Target, DUF4902 domain-containing protein: MRSHLEFRSGALRDPPATALRGELLARQLMIGLPAQGYRIKNVVAEDWGWCVAVDNPGFALWIGCGALVGHDDGHLCFIHPSKPRLWTWMGRVDARETVDRLASALESCIRRSGVAHHLRWWSEEEVKAGRR

Starting antibody Fv, numbered sequentially along each chain: VH: QVQLTESGPGLVAPSQSLSITCTVSGFDLIYYAVHWVRQPPGKGLEWLVVIWMLGQKKYNSALKSRLSISKDNSKSQVFLKMNSLQTDDTAMYYCARLRLHVYWGQGTTLTVSS VL: DIELTQSPATLSVTPGDSVSLSCRASQSIYSHLHWYQQKSHESPRLLIKYANQLVSGIPSRFSGSGSGTDFTLSINSVETEDFGMYFCQQGYSYPYTFGGGTKLEIK

All structures and rankings were computed predictions of the interface, and none was measured in a laboratory.

## Step 1: heavy-chain Leu54Ala

In the starting design, the initial reference, Leu54 of CDR-H2 rested against target Leu76, Trp122 and Val127. Shortened to alanine, the variant ranked far worse and was dropped. It could not be placed reliably on the target, probably because a methyl group was too small to cover this hydrophobic patch.

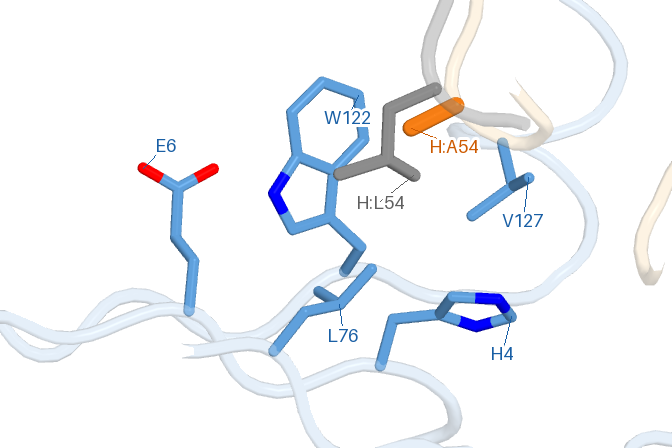
Heavy-chain Leu54Ala laid onto the reference pose, with the old side chain gray, the new one orange, and target residues including Leu76, Trp122 and Val127 blue. Here and below, any dashes link polar atoms that lie close in one sampled model; the discussion ignores those that don't recur across predictions.

## Step 2: heavy-chain Arg99Lys

Arg99 in CDR-H3 lay against target Asp47. The lysine variant ranked better and became the reference. Lys99 kept a positive charge beside Asp47 and also reached target Leu20, while light-chain Tyr92 lost contact with target Pro16. The added nonpolar contact may have helped in this particular background.

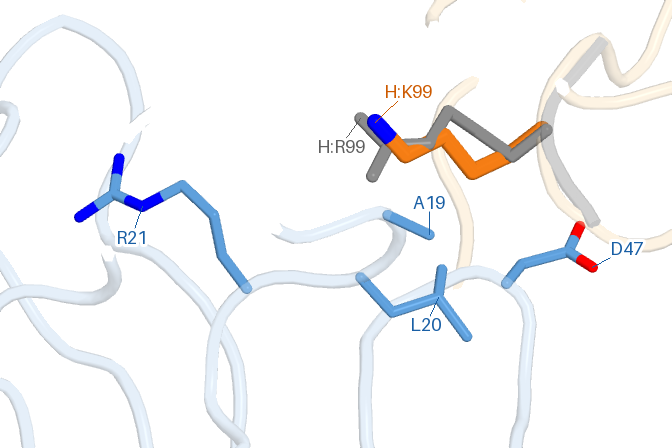
Heavy-chain Arg99Lys with target Leu20 and Asp47.

## Step 3: heavy-chain Gly55Phe

Gly55 in CDR-H2 had no consistent contact with the target. With phenylalanine there the design ranked better, and the change was carried forward. The ring lay along target Lys128, Ala129 and Gly130, probably burying extra surface at the end of a helix. Elsewhere in the heavy chain, Tyr31 gained target Trp48 and Trp62, Met53 gained target Phe78, and Ile30 lost target Lys128.

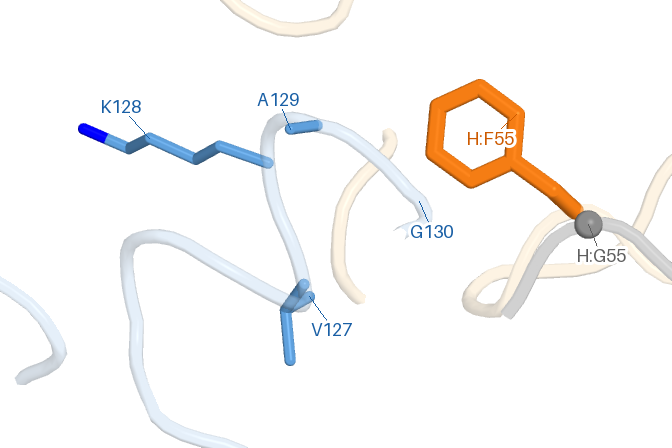
Heavy-chain Gly55Phe with target Lys128, Ala129 and Gly130.

## Step 4: heavy-chain Leu100Arg

Leu100 in CDR-H3 touched target Leu20, Ala45 and Glu46. Arginine ranked worse, so leucine stayed. Arg100 met the same residues but formed no salt bridge with Glu46, suggesting that its charge was poorly accommodated in a partly nonpolar site. Heavy-chain Tyr32 also stopped resting against Glu46, and target Trp48 exchanged contact with heavy-chain Tyr31 for Met53.

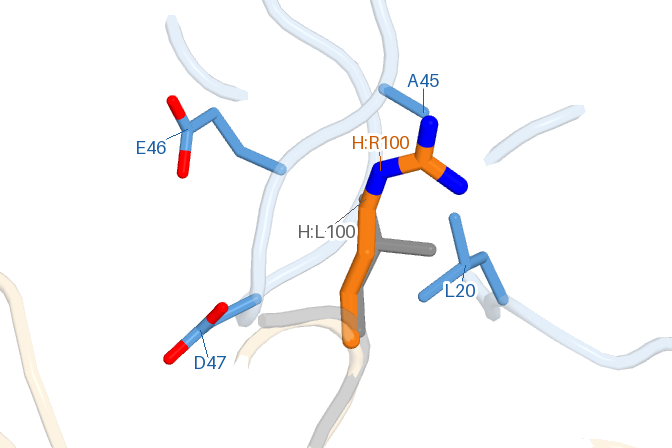
Heavy-chain Leu100Arg with target Leu20, Ala45 and Glu46.

## Step 5: heavy-chain Arg97Glu

Arg97 in CDR-H3 formed a salt bridge with target Asp47. Reversing its charge gave a design that ranked far worse and was discarded. Glu97 put a carboxylate close to that of Asp47, and heavy-chain Tyr32 lost its hydrogen bond to target Glu46. Repulsion in place of attraction was the likely cause.

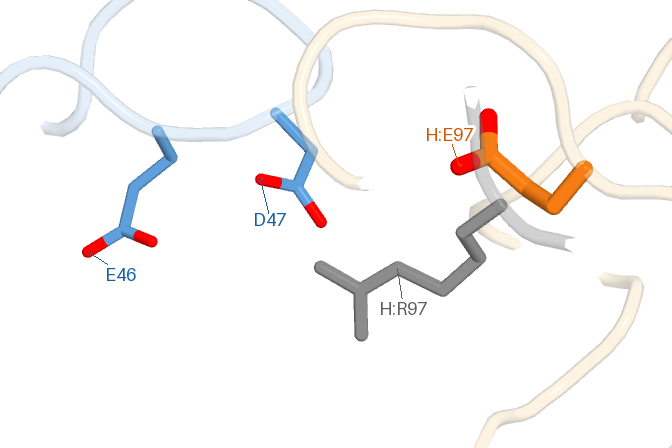
Heavy-chain Arg97Glu with target Glu46 and Asp47.

## Step 6: heavy-chain Tyr32Glu and Leu100Ser

Tyr32 in CDR-H1 hydrogen-bonded to target Glu46 and lay along Glu46, Asp47 and Trp48, while Leu100 contacted target Leu20, Ala45 and Glu46. The double variant ranked far worse, and neither change was kept. Glu32 brought negative charge near Asp47, and Ser100 only grazed the target. Repulsion and lost packing could both have contributed, but their effects were not separated.

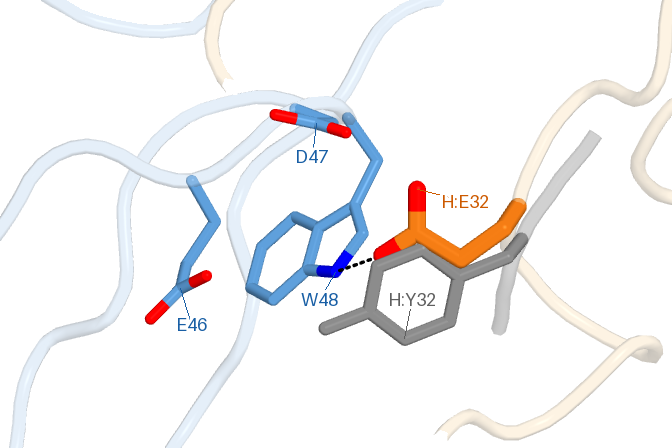
Heavy-chain Tyr32Glu with target Glu46, Asp47 and Trp48.

## Step 7: heavy-chain Tyr31Phe

Tyr31 in CDR-H1 sat among target His4, Trp48, Trp62 and Phe78 and hydrogen-bonded to the backbone of target Ile79. Without the hydroxyl, the design ranked worse, and tyrosine was retained. Phe31 touched only Phe78, although heavy-chain Ile30 gained target Glu124 and Lys128. The hydroxyl probably helped position the ring within this aromatic cluster.

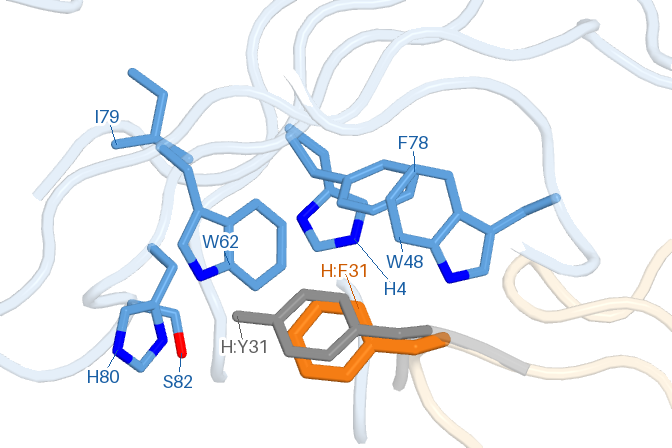
Heavy-chain Tyr31Phe with target His4, Trp48, Trp62, Phe78 and Ile79.

## Step 8: heavy-chain Leu54Thr

In the reference, Leu54 contacted target His4, Leu76, Trp122 and Val127. Threonine ranked far worse and was not adopted. It lost Trp122 and merely brushed the others, while heavy-chain Ile30 lost Val127 and heavy-chain Asn73 lost its hydrogen bond to the backbone of target Lys128. Together with the alanine result, this suggested that the patch needed a nonpolar side chain with leucine's reach.

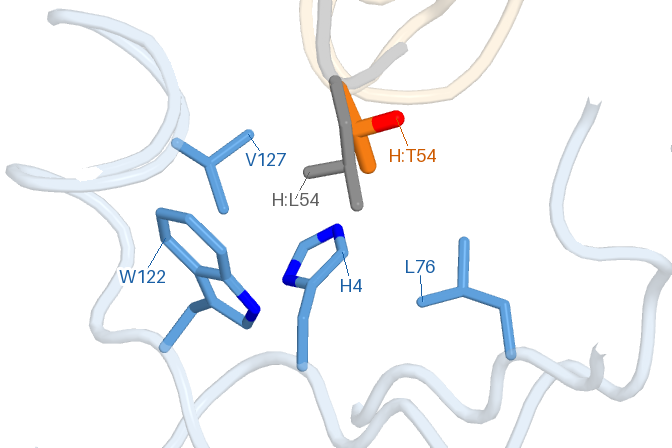
Heavy-chain Leu54Thr with target His4, Leu76, Trp122 and Val127.

## Step 9: heavy-chain Met53Ala

Met53 in CDR-H2 touched target His4, Leu76 and Phe78. Truncation left the ranking about the same, and the reference stood. Ala53 gave up those contacts and only skimmed target Val127. The contacts did not explain this tolerance, but methionine apparently contributed much less than its neighbour Leu54.

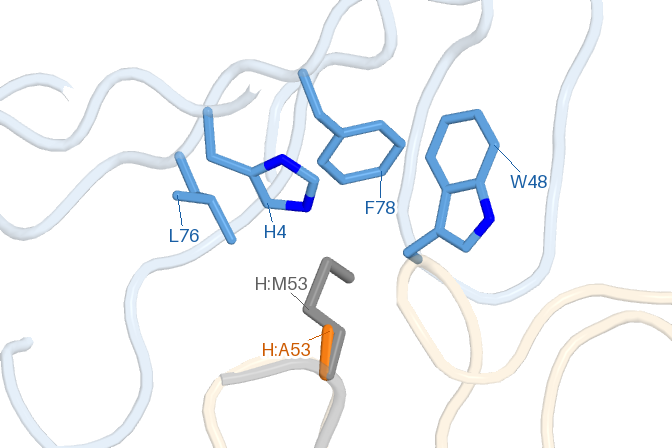
Heavy-chain Met53Ala with target His4, Leu76 and Phe78.

## Step 10: heavy-chain Tyr32Phe

Tyr32 lay along target Glu46, Asp47 and Trp48, with a hydrogen bond to Glu46. Phenylalanine ranked roughly level with the reference and was not carried forward. It lost Glu46 but stayed against Asp47 and Trp48. Here the ring appeared to be sufficient, in contrast to heavy-chain position 31.

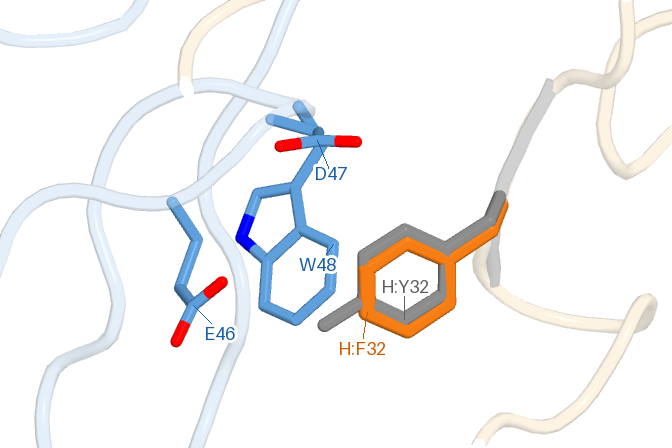
Heavy-chain Tyr32Phe with target Glu46, Asp47 and Trp48.

## Step 11: heavy-chain Phe55Asn

Phe55 covered target Lys128, Ala129 and Gly130. The design ranked worse with asparagine, so phenylalanine remained. Asn55 reached only Gly130. Like glycine, it probably offered too little surface to cover the helix end.

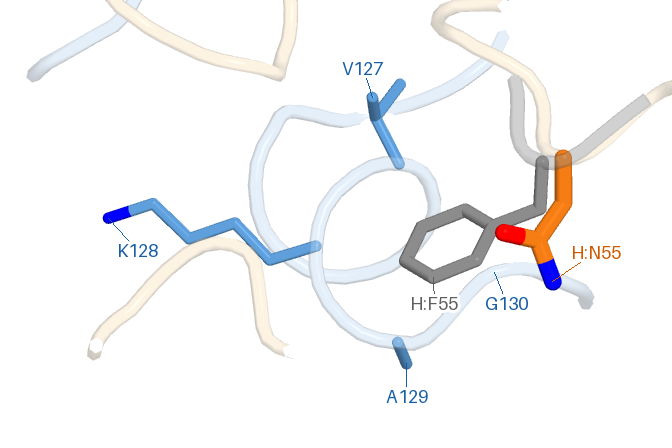
Heavy-chain Phe55Asn with target Lys128, Ala129 and Gly130.

## Step 12: heavy-chain Gln56Arg and light-chain Pro95Arg

Gln56 in CDR-H2 touched target Val69, whereas Pro95 in CDR-L3 made no lasting target contact. Together the changes ranked better, and both entered the reference. Arg56 still met Val69, and Arg95 had no stable target partner. Light-chain Tyr94 gained Val69 and heavy-chain Met53 gained target Trp48, so the benefit may have been indirect. Neither change could be credited alone.

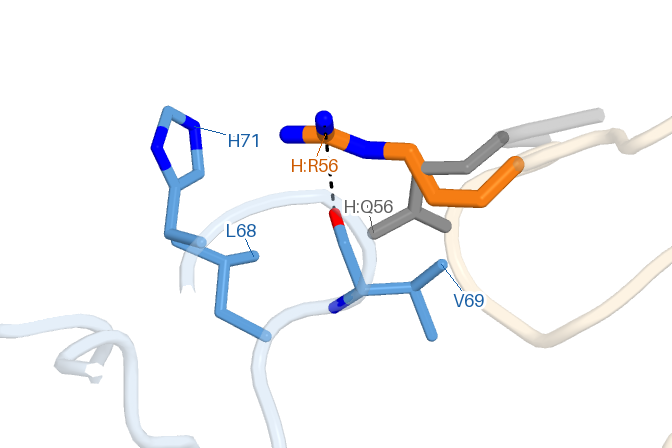
Heavy-chain Gln56Arg with target Leu68, Val69 and His71.

## Step 13: light-chain Tyr30Trp and Tyr50Phe

Tyr30 in CDR-L1 rested on target Pro16 and Ala17, and Tyr50 in CDR-L2 on target Ala19. The ranking was essentially unchanged, and both tyrosines were kept. The new rings made the same contacts, while heavy-chain Tyr31 regained its hydrogen bond to the backbone of target Ile79. The target loop around Ala17 seemed to accept either pair of aromatics.

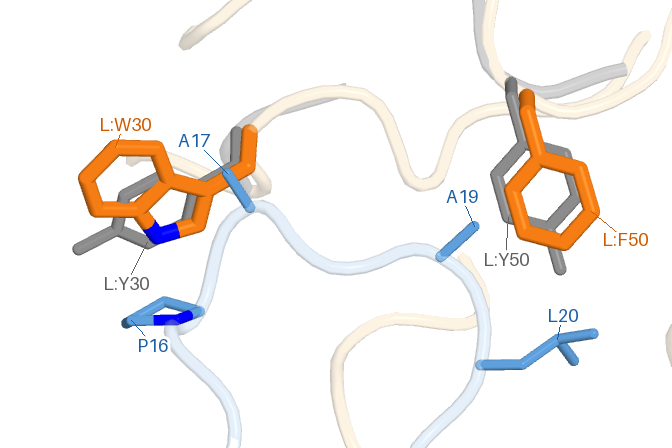
Light-chain Tyr30Trp and Tyr50Phe with target Pro16, Ala17 and Ala19.

## Step 14: heavy-chain Lys99Arg

Lys99 contacted target Leu20 and Asp47. Restoring arginine produced a design that ranked on a par with the reference, which kept lysine. Arg99 lost Leu20 but hydrogen-bonded to the Asp47 backbone, and heavy-chain Tyr31 and Asn73 gained bonds to the backbones of target Ile79 and Val127, respectively. These may have offset the loss, and lysine's advantage in step 2 appeared to depend on the surrounding sequence.

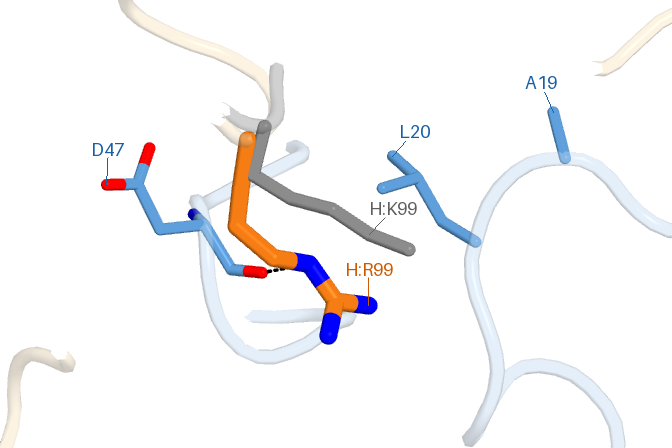
Heavy-chain Lys99Arg with target Ala19, Leu20 and Asp47.

## Final design and target preferences

The best design came from step 12 and carried heavy-chain Gly55Phe, Gln56Arg and Arg99Lys with light-chain Pro95Arg. It ranked far better than the start, and its interface was predicted with confidence.

Final sequence: VH: QVQLTESGPGLVAPSQSLSITCTVSGFDLIYYAVHWVRQPPGKGLEWLVVIWMLFRKKYNSALKSRLSISKDNSKSQVFLKMNSLQTDDTAMYYCARLKLHVYWGQGTTLTVSS VL: DIELTQSPATLSVTPGDSVSLSCRASQSIYSHLHWYQQKSHESPRLLIKYANQLVSGIPSRFSGSGSGTDFTLSINSVETEDFGMYFCQQGYSYRYTFGGGTKLEIK

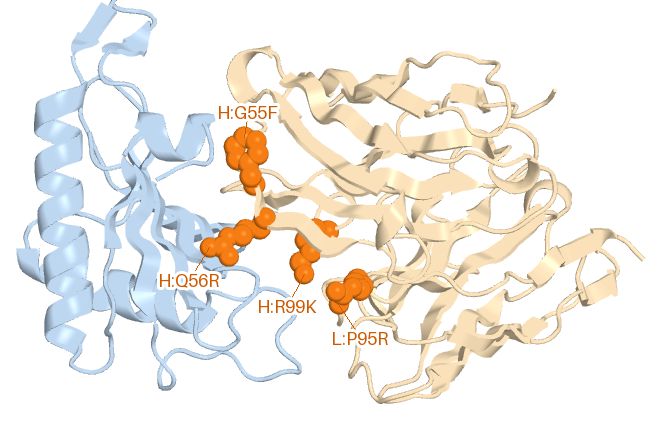
The final complex, with the target pale blue, the binder pale orange and side chains that differ from the start as orange spheres.

The predictions favored an interface carried mainly by the heavy chain. Its key residues were a bulky nonpolar Leu54 against target Leu76, Trp122 and Val127, and a positive Arg97 paired with target Asp47. They also favored heavy-chain Phe55 over the helix end, Tyr31 with its hydroxyl near target Phe78, and nonpolar Leu100 beside target Leu20. Either aromatic ring tested served at heavy-chain position 32, as did either basic residue at 99 in the final background. Heavy-chain position 53 tolerated alanine, and light-chain positions 30 and 50 tolerated an aromatic exchange.

The heavy-chain choices that the predictions disfavored were small or polar side chains at 54 and 55, loss of the hydroxyl at 31, arginine at 100, and negative charge near target Asp47.